The target is a putative TetR family transcriptional regulator from Rhodococcus.

Target sequence: MSTSDSVGGARAGKRTGRPRSLSEDDIVQAALADDLSTLTMPAVARRLGVSHSTIYRYFPDREALLRACVDHVARSMDWPDPELDWRELLLTFADRLWASFEQYPGLAQVELTVPGTPSGVVDGIETLVLSLHRQGFSTRDALLVVDFVAELTMTQFSMMGGLDDTVSPTDPRTAREAYQDSWRDSPVLAQALGDDSTWQGRGWMQDKLALVLDGLALRRL

Starting binder: GMTAAEAEEIKNAVRREYRRVMKETEDDDSEESLAAMRRAERDFIGIRNFFNVLIAILREEEAQ

In silico complex, binder last:
Amino acid sequence: MSTSDSVGGARAGKRTGRPRSLSEDDIVQAALADDLSTLTMPAVARRLGVSHSTIYRYFPDREALLRACVDHVARSMDWPDPELDWRELLLTFADRLWASFEQYPGLAQVELTVPGTPSGVVDGIETLVLSLHRQGFSTRDALLVVDFVAELTMTQFSMMGGLDDTVSPTDPRTAREAYQDSWRDSPVLAQALGDDSTWQGRGWMQDKLALVLDGLALRRL
Amino acid sequence: GMTAAEAEEIKNAVRREYRRVMKETEDDDSEESLAAMRRAERDFIGIRNFFNVLIAILREEEAQ
């Protein structure tokens, strides 16, 4: 990596003036501007025009910064109205979570891999659980389904995002093409699929959600 | 055979290795380092999914 990149020039310019002081939010916004799954401290510093060491005064490591990013997104996310009927609440939650993953590359991967649950996420989950509890679910079932819907959404988003990747150096197809080919070769799977919707957009996410929510409806009784 | 607890420990060891790679590369944005980060992420997410299924199966068998 060249040491003569734009970071040096930006620092020189800042020495001649008194720029607005750096905040944790400035660093979080810079991190969120790029793919979080490959976040590095030098890349964040370079985007901000500050030194490496400046970032470390705010965040002791990459994971701390990533947790702050997750917390920021959770606090700014348009969580579902807690007055919604339980089914609409959970469907809306899945949709809003998917939208956040679309807005912030790498976020789904970070949520799957970085340990800990920031307070903004805890607060949001608590609101959903309390709403479901008011609607007749035990707090355990409410937490289980909220956790399941979040995990399904994260996993489904990650899977669908990977479909554009090339299979291997010796197979020029995308992963999507390879799956389509493989499943269409099975008469049973081809019949079950009907069309290619499983490999496009959100795939079978809505159908998977409907299946789970139908099951949850039975547990209310 | 392998127990659910042993499968959990293997999953946790893989997570620790993933976290080690991410820690080693957090200050290095060279193309080599970024490629290592992408490989580690892909490998861990894939292994996590496999072990989650395996642990569920083993716990069901142990409840029998």

All structures and binding outcomes here are predictions, with no experimental measurements behind them.

## Mutant 1: E41T

What does E41T, in helix 2 of the starting binder, do?

Prediction: The substitution is computed to be favorable and is kept. The starting binder cannot be placed reliably on the target, whereas this mutant rests T41 against target Q109. A short, uncharged side chain may suit that spot better than glutamate.

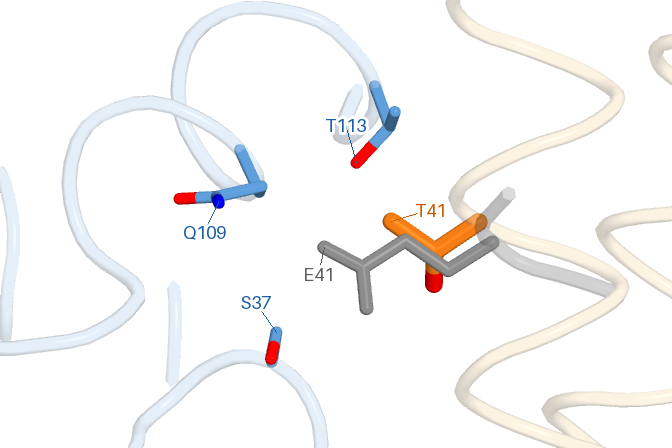
E41T beside target S37, Q109 and T113, with the old side chain gray, the new one orange and target residues blue. Here and below, any dashes link polar atoms that lie close in one sampled model; the text goes by what most predictions agree on, which may be fewer bonds.

## Mutant 2: T25R and L34I

What follows from pairing T25R in helix 1 with L34I in helix 2?

Prediction: The pair is predicted to boost binding greatly, and both carry forward. Position 25 trades a hydrogen bond to target R62 for a glancing contact with target T40, while I34 packs against target T38, which leucine only grazed. Binder R19 and M37 gain contacts with target P115 and R62, respectively, as binder Y18 and M22 lose hydrogen bonds. Neither substitution can be credited alone.

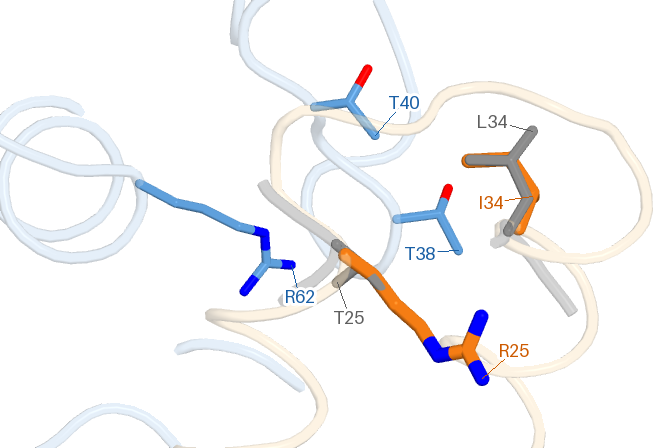
T25R and L34I with target T38, T40 and R62.

## Mutant 3: R48Y

How does R48Y in helix 2 fare?

Prediction: It is computed to be unfavorable, so R48 stays. Arginine forms a salt bridge with target E151 and a hydrogen bond to the backbone of target L112. Tyrosine packs against target L112 and T155 and hydrogen-bonds to E151, which apparently cannot replace the charge pairing and backbone bond.

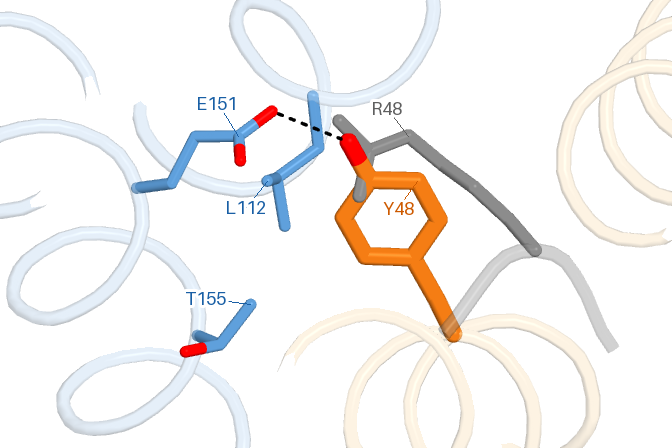
R48Y with target L112, E151 and T155.

## Mutant 4: D28Q and D29V

What happens with D28Q and D29V in the binder's loop?

Prediction: Together they are predicted to diminish binding sharply and are dropped. D28 only skims the target, but D29 lies against target T40 and forms a salt bridge with target R46. The mutant has no reliable placement. The missing charge at 29 may contribute, though the two effects are not separated.

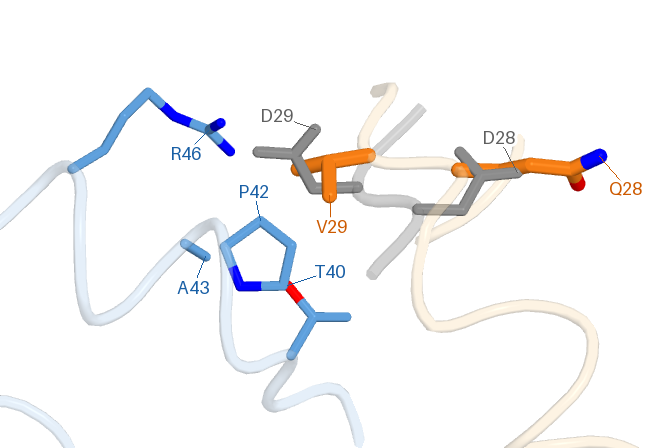
D28Q and D29V with target T40, P42, A43 and R46.

## Mutant 5: E26Q and T41H

How do E26Q in helix 1 and T41H in helix 2 act together?

Prediction: This combination is computed to be highly unfavorable, and neither is kept. Q26 preserves glutamate's hydrogen bonds to target M41, Y56 and R62, and H41 still meets target Q109. However, binder I45 loses its contact with Q109, and binder R48 its bond to target L112. Lost charge at 26 or added bulk at 41 could be responsible.

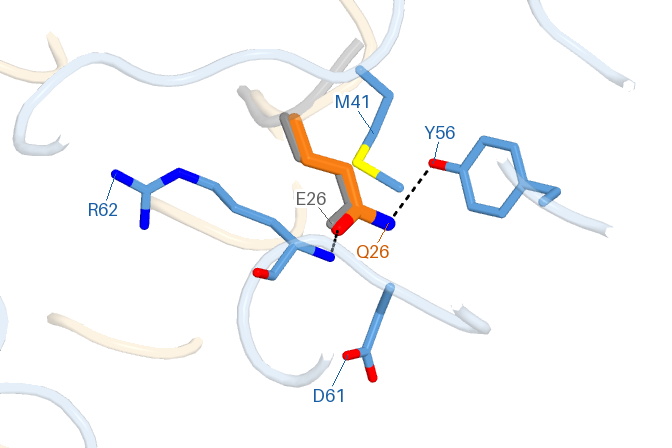
E26Q with target M41, Y56, D61 and R62.

## Mutant 6: F44T

What is the effect of F44T in helix 2?

Prediction: Threonine is predicted to diminish binding, so F44 remains. The phenyl ring packs against target T113, which the smaller side chain hardly reaches. Binder Y18 gains a hydrogen bond to T113, seemingly too little compensation.

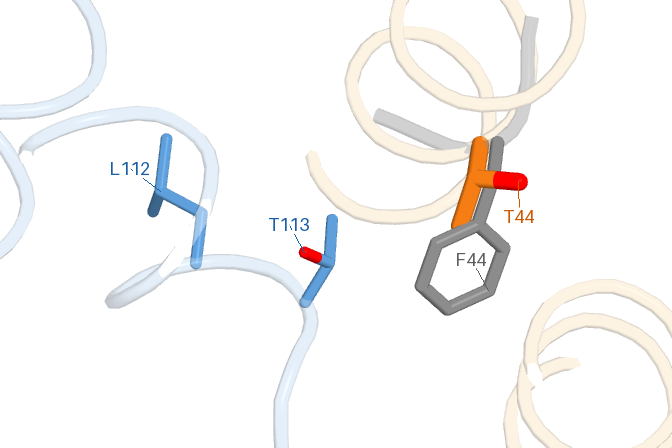
F44T with target L112 and T113.

## Mutant 7: R15H

Does R15H in helix 1 make a difference?

Prediction: Computed to be favorable, it joins the best design so far. Arginine has no lasting contact with the target, while histidine hydrogen-bonds to the backbone of target T113. The shorter, less flexible side chain may hold that bond more readily.

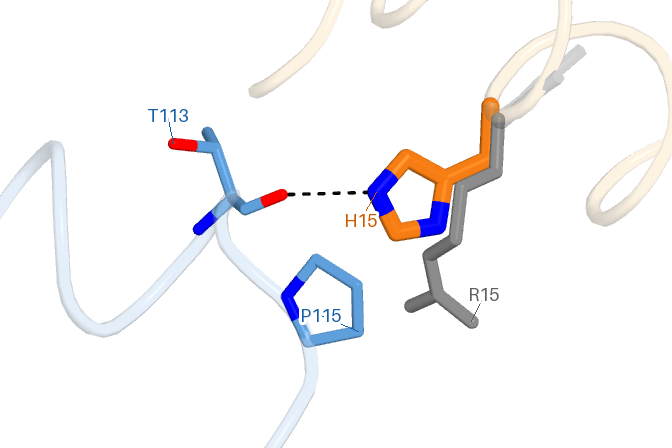
R15H with target T113 and P115.

## Mutant 8: R19L and R38N

What comes of R19L in helix 1 with R38N in helix 2?

Prediction: Binding is predicted to diminish greatly, and both arginines stay. L19 still lies against target P115 but cannot form arginine's salt bridge with target E63. N38 only brushes target S37 and T38, where R38 packed against T38. The lost bridge is a plausible cause, though R19L is not tried alone.

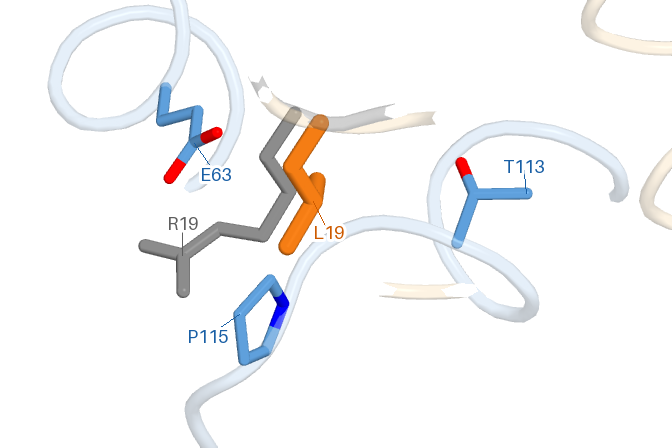
R19L with target E63, T113 and P115.

## Mutant 9: D28N

How does the design respond to D28N in the loop?

Prediction: The substitution is computed to be roughly neutral and is not adopted. Either side chain makes only marginal contact with target T40 and P42, suggesting that this charge matters little.

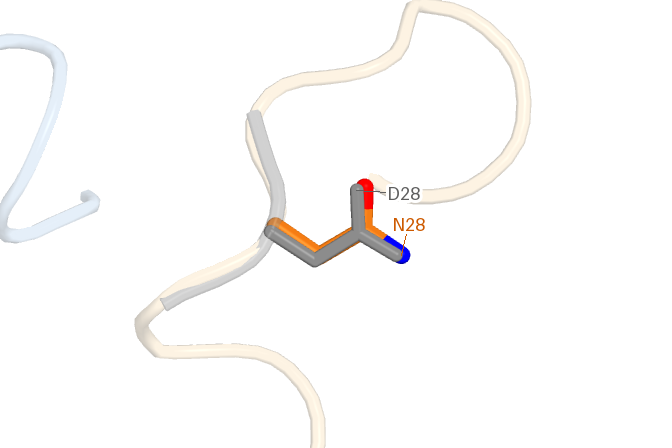
D28N, with no target residue close enough to be drawn.

## Mutant 10: Y18H

What does Y18H in helix 1 do?

Prediction: Predicted binding is essentially unchanged, and Y18 is retained. Both rings rest against target T113, so the smaller one appears sufficient.

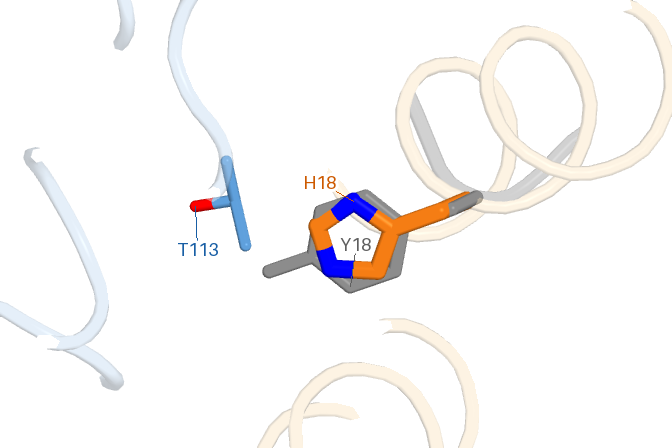
Y18H with target T113.

## Mutant 11: R38K

How does R38K in helix 2 compare with the best design so far?

Prediction: The two are computed to be about equal, and R38 stays. Lysine packs against target T38 as arginine does, probably because both offer a long hydrocarbon stem.

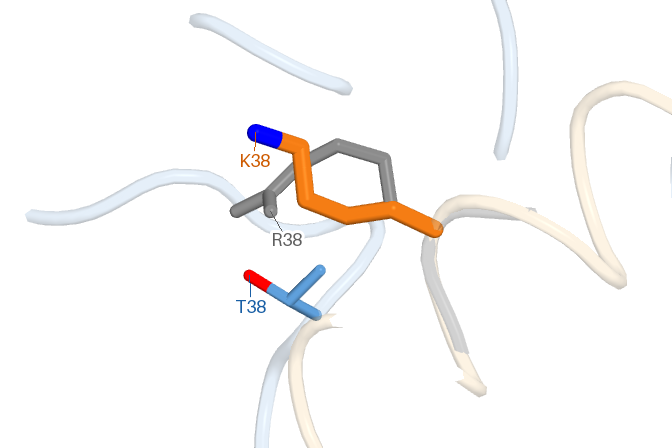
R38K with target T38.

## Mutant 12: M22V and D29P

What results from M22V in helix 1 plus D29P in the loop?

Prediction: The pair is computed to be unfavorable and is set aside. Position 22 has little target contact before or after. Proline keeps aspartate's contact with target P42 but loses target T40 and the salt bridge to target R46. That may explain the decline, although M22V could share in it.

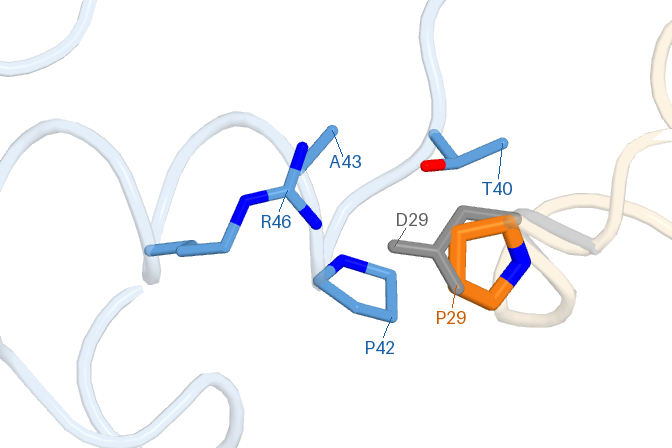
D29P with target T40, P42, A43 and R46.

## Mutant 13: D29G

What about D29G alone in the loop?

Prediction: Glycine is predicted to diminish binding and is not kept. The packing against target T40 and P42 and the salt bridge to target R46 give way to a faint touch on T40. This suggests that the aspartate itself matters, though extra loop flexibility may also count.

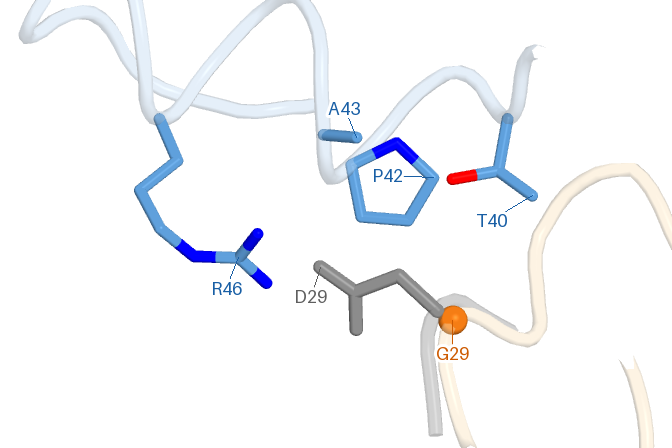
D29G with target T40, P42, A43 and R46.

## Mutant 14: F44K

How does F44K in helix 2 turn out?

Prediction: It is computed to be strongly unfavorable, leaving F44 in place. Lysine still packs against target T113, but binder H15 loses its hydrogen bond to that residue, and binder D27 its bond to target H52. Taken with F44T, this suggests a preference for a large nonpolar side chain.

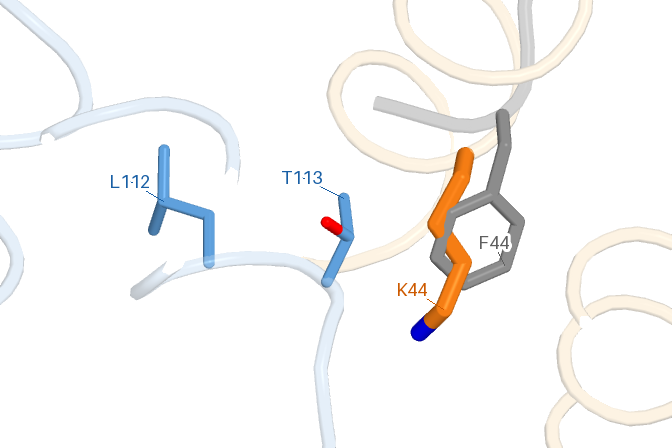
F44K with target L112 and T113.

## Mutant 15: I45N

What changes with I45N in helix 2?

Prediction: Asparagine is predicted to diminish binding greatly, so I45 stays. Isoleucine nestles against target Q109, L112 and T113. Asparagine exchanges that packing for a hydrogen bond to the Q109 backbone, and binder R48 loses its bond to L112. The patch seems to prefer nonpolar cover.

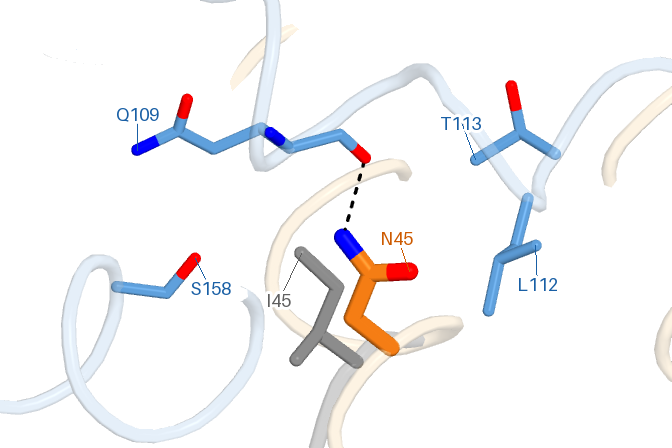
I45N with target Q109, L112, T113 and S158.

## Mutant 16: E26L

Where does E26L in helix 1 lead?

Prediction: The change is computed to be very unfavorable and is discarded. Leucine keeps the main-chain bond to target M41 and packs against target T40, M41, Y56 and R62, but loses glutamate's hydrogen bonds to Y56 and the R62 backbone. Binder D27 also lets go of target H52. Packing apparently cannot replace this polar network.

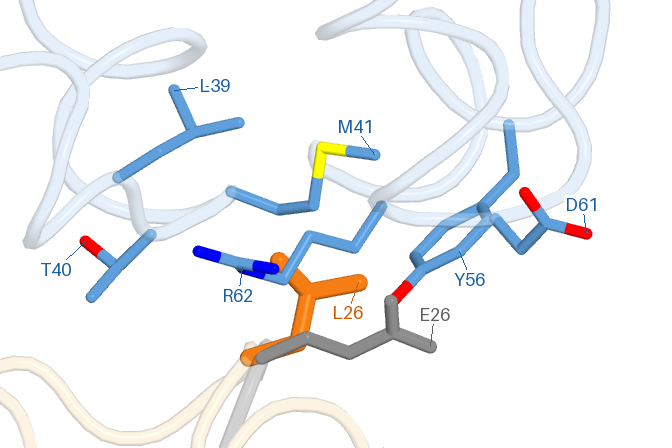
E26L with target L39, T40, M41, Y56, D61 and R62.

## The best design and what the target favors

Mutant 7 is the best overall. It carries R15H, T25R, L34I and E41T and is predicted to bind far better than the starting binder, with a confidently modelled interface.

Final sequence: GMTAAEAEEIKNAVHREYRRVMKEREDDDSEESIAAMRRATRDFIGIRNFFNVLIAILREEEAQ

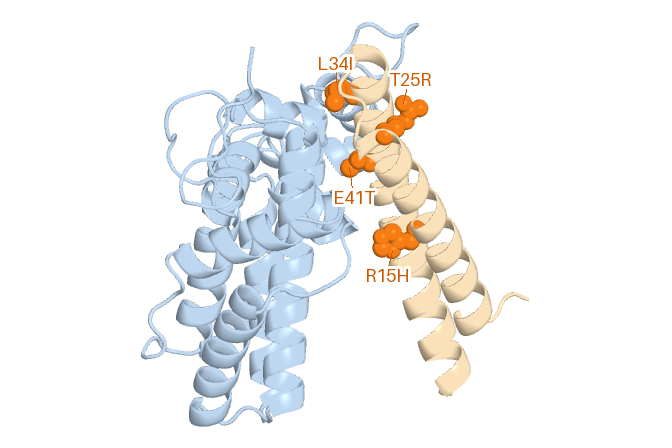
The final complex, with the target pale blue, the binder pale orange and side chains that differ from the start as orange spheres.

The predictions favor a binder with acidic side chains in and beside its loop: E26 to hydrogen-bond with target Y56 and the R62 backbone, and D29 to pair with target R46. Binder D27 bonds to target H52 and Y56, though it is never varied. Arginines at binder 48 and, less certainly, 19 complement target E151 and E63, respectively.

Against target Q109, L112 and T113, the predictions favor nonpolar F44 and I45, flanked by a small, uncharged T41 and a hydrogen-bonding H15. Binder I34, M37 and R38 cover target T38. Conservative substitutions at binder 18, 28 and 38 appear tolerated. The changes to avoid are polar or charged residues at 44 and 45, glutamate at 41, and removal of the charges at 26, 29 and 48, even when the replacement offers new packing.